# Reading the interface between a minibinder and an SH2 domain

An arginine projects from a helix of the target, an SH2 domain-containing protein from Rotaria, beside a second arginine on a strand and a surface of strands and loops. Facing this site is a helical minibinder of 64 residues. Every structure and outcome described here is a computer prediction, with nothing measured at the bench.

Target sequence, possibly one domain of the protein: MVMEGFNIDYLGNWNAMNSHDVYKEKWFHGKISRDEAELLLHHSGDFLVRESAKIPGQFILSGRYKDQYKHLLLVDPEGIIRTKDYEFDSIQHLISYHKSGNIPIVSADSELLLQTPVLRSK

Starting binder: MSIEEKLEKIREAFEDDPDGGQSFVEYLMWGEFNLAMKIAKMAGVNLSKIYKLAQEVVEERRAQ

Each variant is made from the running best and compared with it, beginning with the starting binder. Swaps always refer to binder residues.

## Helix 2 along the target surface

What does Asp19→Arg do in the binder's helix 2? The variant is expected to be a much weaker binder. Asp19 forms salt bridges with the target's Arg34 and Arg50 and lies against its Ile60. The variant cannot be placed reliably, but putting a positive charge beside these arginines probably turns attraction into repulsion.

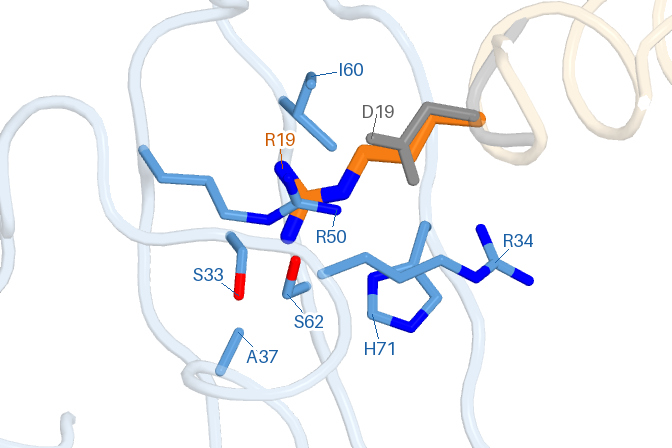
Asp19→Arg, laid onto the earlier design's pose near the target's Arg34, Arg50 and Ile60, with the old side chain gray, the new one orange and target residues blue. The close-ups each come from a single predicted structure, whose polar contacts are dashed; a bond that most other predictions lack is treated as absent in the text.

How does Glu26→Met fare, farther along that helix? A weaker binder is predicted. Glu26 touches the target's Leu72, Ser107 and Ala108 and hydrogen-bonds to the Ala108 backbone, though it sits near the like-charged Asp109. Methionine keeps only the Ser107 contact. Removing the charge brings no net benefit, perhaps because a long, nonpolar side chain fits this loop poorly.

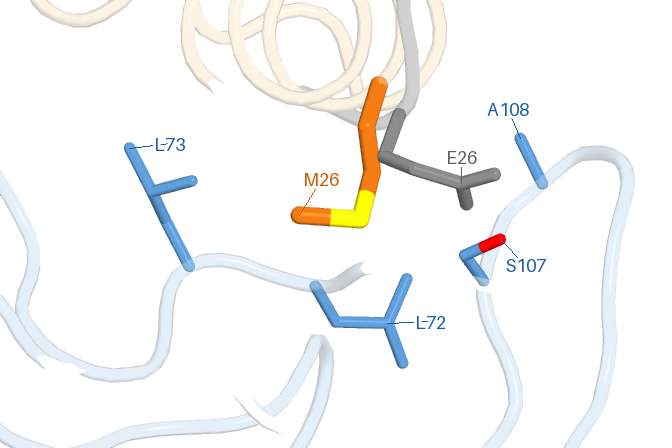
Glu26→Met beside the target's Leu72, Ser107 and Ala108.

What follows from Gln22→Leu, also in helix 2? This variant is expected to bind more weakly. Gln22 hydrogen-bonds to the target's Arg34 and rests on His71. Leucine still reaches His71 but has no polar group to offer the arginine. Elsewhere, the binder's Asp16 loses its backbone hydrogen bond to the target's Lys54, and Glu26 slips off Leu72 and Ala108, so the cost may be spread along the interface.

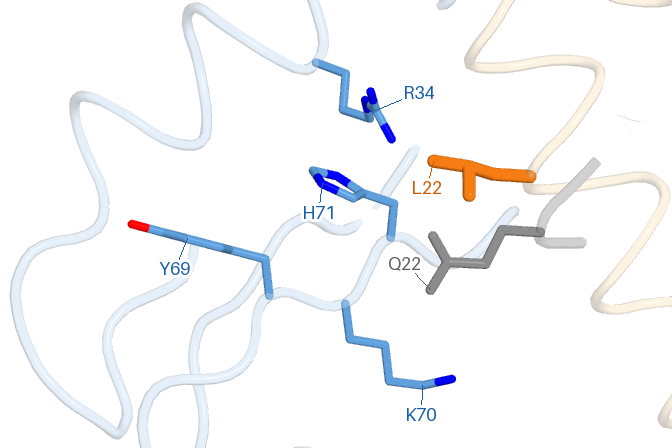
Gln22→Leu near the target's Arg34 and His71.

What is the effect of Asp19→Met? The prediction is a weaker binder. No dependable pose emerges, so methionine's contacts are unknown. It could in principle lie against the target's Ile60, but it cannot replace aspartate's salt bridges to Arg34 and Arg50, which is the likely cost.

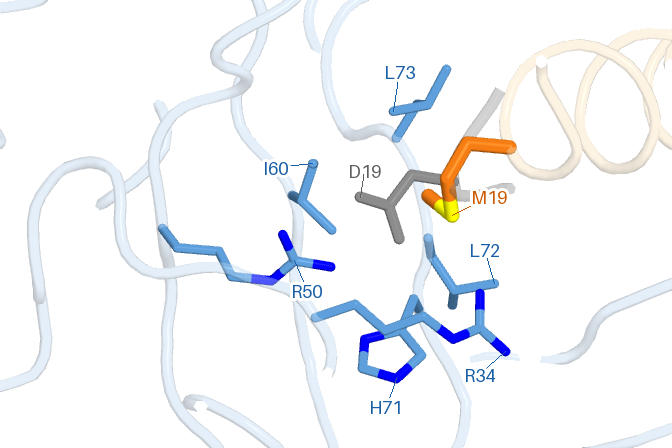
Asp19→Met among the target's Arg34, Arg50 and Ile60.

How does Glu26→Arg compare? It too is expected to make a weaker binder. On paper, arginine could pair with the target's Asp109, yet the model finds no convincing placement for the variant. As with methionine, a long side chain may be awkward where glutamate fits against Ser107 and Ala108.

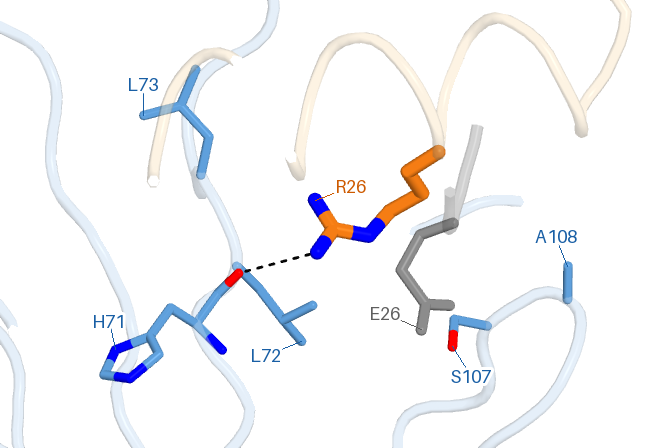
Glu26→Arg near the target's Leu72, Ser107 and Ala108.

## The ends of helix 2 and the face of helix 3

What happens with Trp30→Arg, late in helix 2? Predicted binding is much weaker. Trp30 lays its broad ring against the target's Thr83 and Lys84. The variant's pose is uncertain, but arginine plausibly loses that packing while bringing a positive charge close to the lysine.

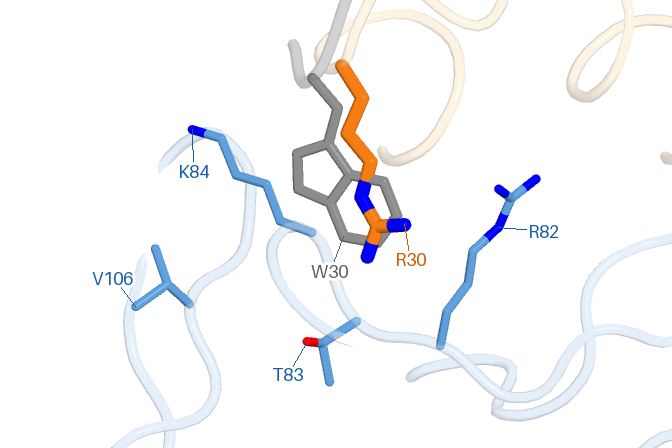
Trp30→Arg beside the target's Thr83 and Lys84.

What comes of Trp30→Phe + Leu35→His + Ile39→Leu, spanning helices 2 and 3? Together they are expected to give a weaker binder. In the running best, Trp30 meets the target's Thr83 and Lys84, Leu35 meets Pro77 and Glu78, and Ile39 meets Pro77. A smaller ring at 30 or a more polar one at 35 could loosen this packing, but there is no trustworthy pose and no single swap can be blamed.

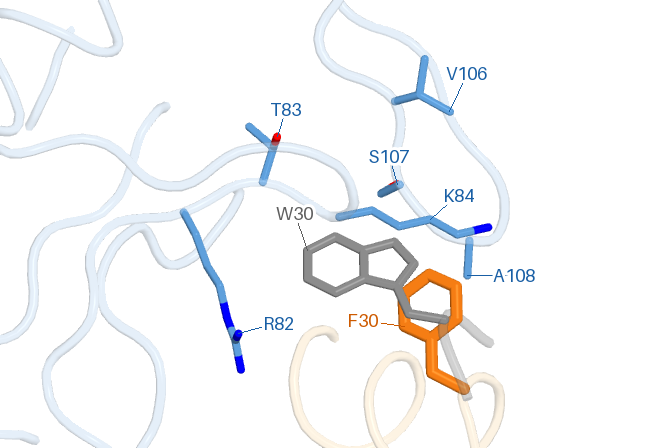
The Trp30→Phe swap of this variant, near the target's Thr83, Lys84 and Ser107.

Where does Asp19→Ser leave the design? The model expects a much weaker binder and cannot settle on a pose. Serine is short and neutral, so it presumably cannot stand in for a carboxylate between the target's Arg34 and Arg50. The contacts do not explain why it costs more than methionine.

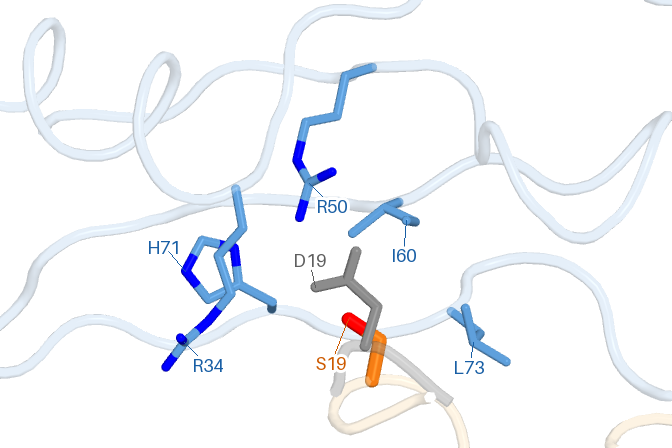
Asp19→Ser facing the target's Arg34 and Arg50.

What do Glu26→Asp + Met29→Lys + Ile39→Leu do together? This variant is expected to be a much stronger binder, and it becomes the running best with all three swaps. Lys29 keeps methionine's contact with the target's Ala108 and adds a salt bridge to Asp109. Asp26 stays on Ala108, still near Asp109, but gives up Leu72, Ser107 and the backbone hydrogen bond. Leu39 only grazes Ile55, Leu73 and Pro77, whereas isoleucine rested on Pro77.

Neighboring contacts shift too. The binder's Tyr27 moves from Asp76 to Pro77, Trp30 trades Thr83 for Ser107, and Glu32 loses a salt bridge to the target's Arg82. The new charge pair is an appealing explanation, but none of these swaps is tested alone.

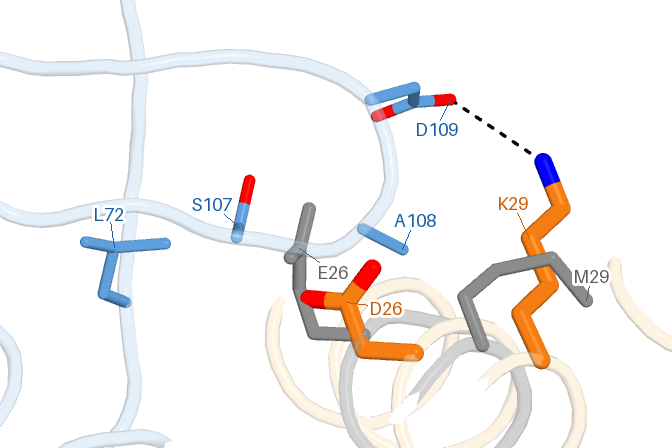
Glu26→Asp + Met29→Lys beside the target's Ser107, Ala108 and Asp109.

What does Trp30→Phe do by itself? A much weaker binder is expected. Phenylalanine touches the target's Lys84, Ser107 and Ala108, just as tryptophan now does, and helix 3 even gains contacts with Ile55 and Pro77. The contacts therefore do not account for the drop, though tryptophan's larger ring may cover this patch more fully.

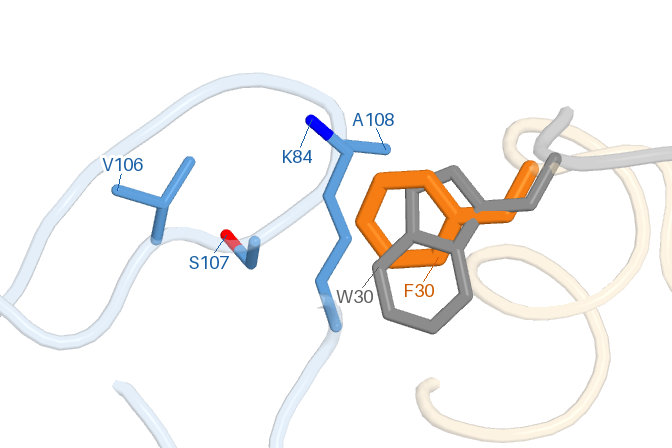
Trp30→Phe against the target's Lys84, Ser107 and Ala108.

How does Asp19→Glu turn out? It is predicted to be a weaker binder. Glutamate preserves the salt bridges to the target's Arg34 and Arg50 and the Ile60 contact, and it also reaches His71 and Leu73. The binder's Leu39 gains Pro77, while Asp26 loses Ala108. The extra methylene may push the helix out of its preferred position, suggesting that length matters as well as charge.

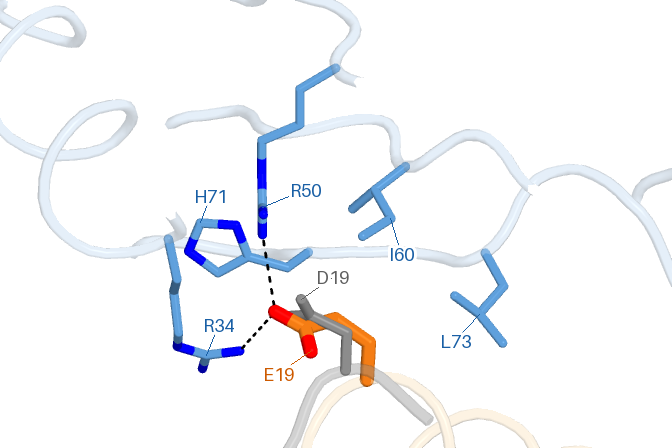
Asp19→Glu among the target's Arg34, Arg50, His71 and Leu73.

What does Leu35→Phe do in helix 3? The result is expected to be a stronger binder, and Phe35 joins the running best. Leucine touches only the target's Pro77 at this stage, while phenylalanine spreads across Asp76, Pro77 and Glu78. The binder's Met42 and Ala43 also come against Ile55. Aromatic rings often stack well on proline, and this one probably seats the helix more snugly on the loop.

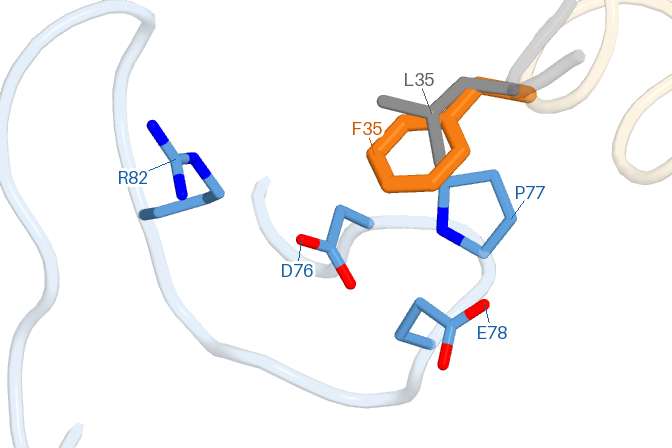
Leu35→Phe over the target's Asp76, Pro77 and Glu78.

What about Gly20→Ala, early in helix 2? This swap is expected to make a stronger binder and is carried forward. Glycine just brushes the target's Leu73, and alanine brushes Ile55 as well. Such light contact explains little. Alanine favors a helix more than glycine does, so it may steady the segment that carries Asp19.

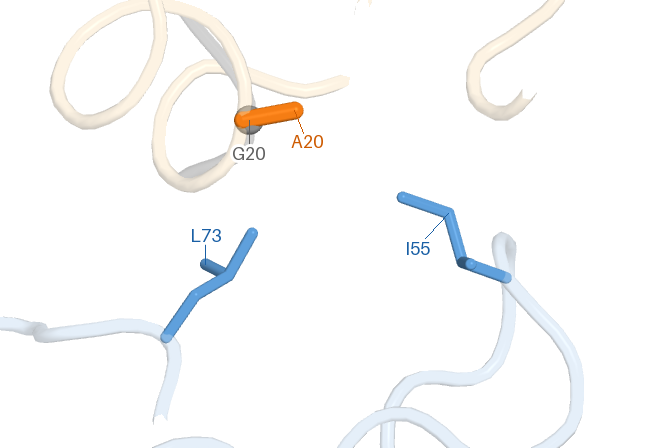
Gly20→Ala near the target's Ile55 and Leu73.

How does Ser23→Ala fare, one turn along? Expected binding is about the same, so Ser23 stays. Either side chain rests on the target's Leu73. Serine hydrogen-bonds to that residue's backbone in the starting design but no longer does in the running best, which may be why its hydroxyl is dispensable.

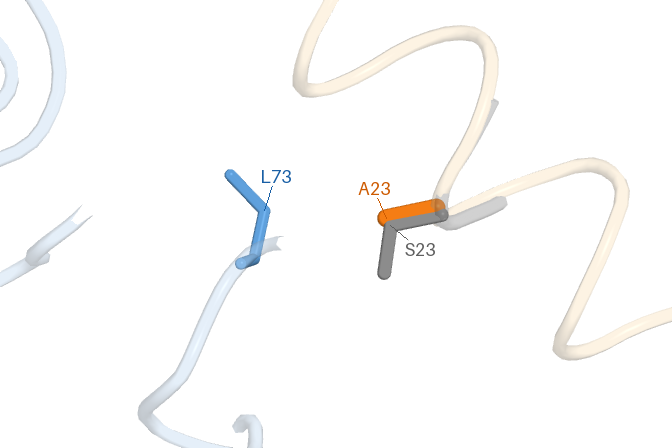
Ser23→Ala against the target's Leu73.

## Around the binder's surface and beside the arginines

What is the outcome of Glu12→Gln in helix 1? The variant is expected to be neither a stronger nor a weaker binder, and it is not kept. Neither residue makes lasting contact with the target, so the lost charge probably has no partner to miss.

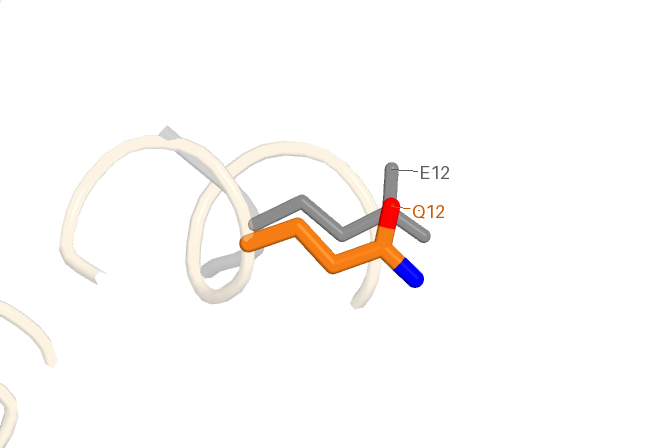
Glu12→Gln, with no target residue close enough to draw.

And Arg61→Val, in helix 4? Predicted binding is essentially unchanged, and the running best keeps Arg61. Both residues stay clear of the target, which likely explains why so large a chemical change goes unnoticed.

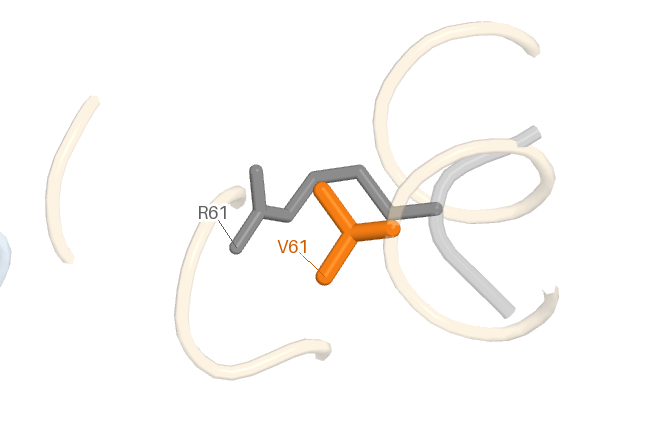
Arg61→Val, with no target residue in drawing range.

What does Asp19→Gln bring? A much weaker binder is the expectation. Glutamine touches the target's Ile60, His71 and Leu73, but the salt bridges to Arg34 and Arg50 give way to a hydrogen bond with Arg34. The binder's Lys29 stops packing on Asp109, and new hydrogen bonds from Gln22 to Asp109 and from Asp26 to the Ala108 backbone do not compensate. Since glutamate has a similar length and costs less, the missing charge seems the main problem.

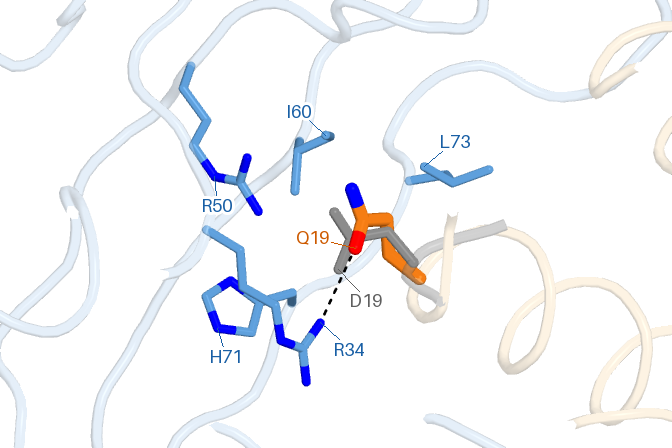
Asp19→Gln near the target's Arg34, Arg50, Ile60 and His71.

How does Asn34→Arg fare in the binder's helix 3? It is expected to bind about as well as the running best, which stays as it is. Asparagine has no steady target contact, and arginine only skims the target's Glu78. The opposite charges apparently meet too loosely to help.

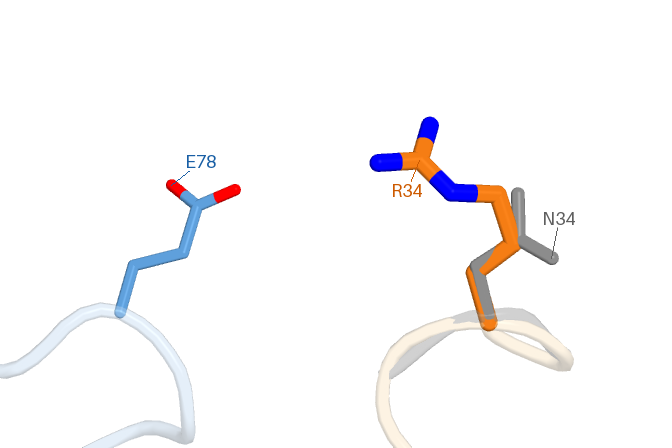
The binder's Asn34→Arg near the target's Glu78.

## What this target wants

The best design overall carries Gly20→Ala + Glu26→Asp + Met29→Lys + Leu35→Phe + Ile39→Leu. It is expected to be a much stronger binder than the starting design, and its interface is modelled with confidence.

Final binder: MSIEEKLEKIREAFEDDPDAGQSFVDYLKWGEFNFAMKLAKMAGVNLSKIYKLAQEVVEERRAQ

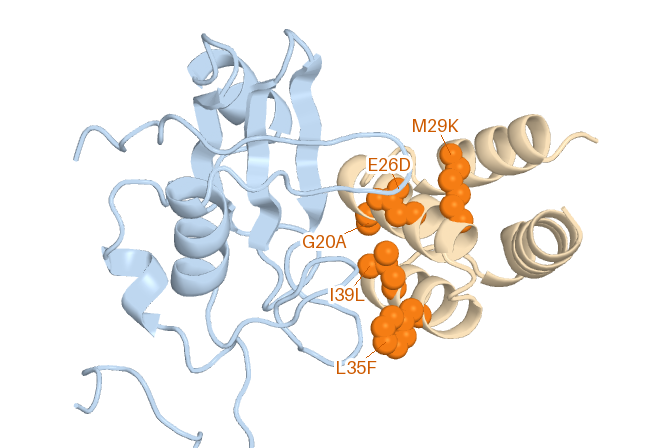
The final complex, with the target pale blue, the binder pale orange and the side chains that differ from the start as orange spheres.

The predictions favor a short acid at binder position 19, paired with the target's Arg34 and Arg50, and tryptophan at 30, against Lys84, Ser107 and Ala108. They also favor phenylalanine at 35 over the Pro77 loop, which the binder's Tyr27, Lys38 and Met42 help to cover, with Lys38 pairing with Glu78. Alanine is preferred to glycine at 20, and either serine or alanine serves at 23. Asp26, Lys29 and Leu39 are favored as a set, with the lysine answering the target's Asp109.

The predictions argue against neutralizing, reversing or lengthening the acid at 19, and against phenylalanine or arginine at 30, leucine at 22, and methionine or arginine at 26. The swaps tried at binder positions 12, 34 and 61, which have little or no contact with the target, make no real difference to predicted binding.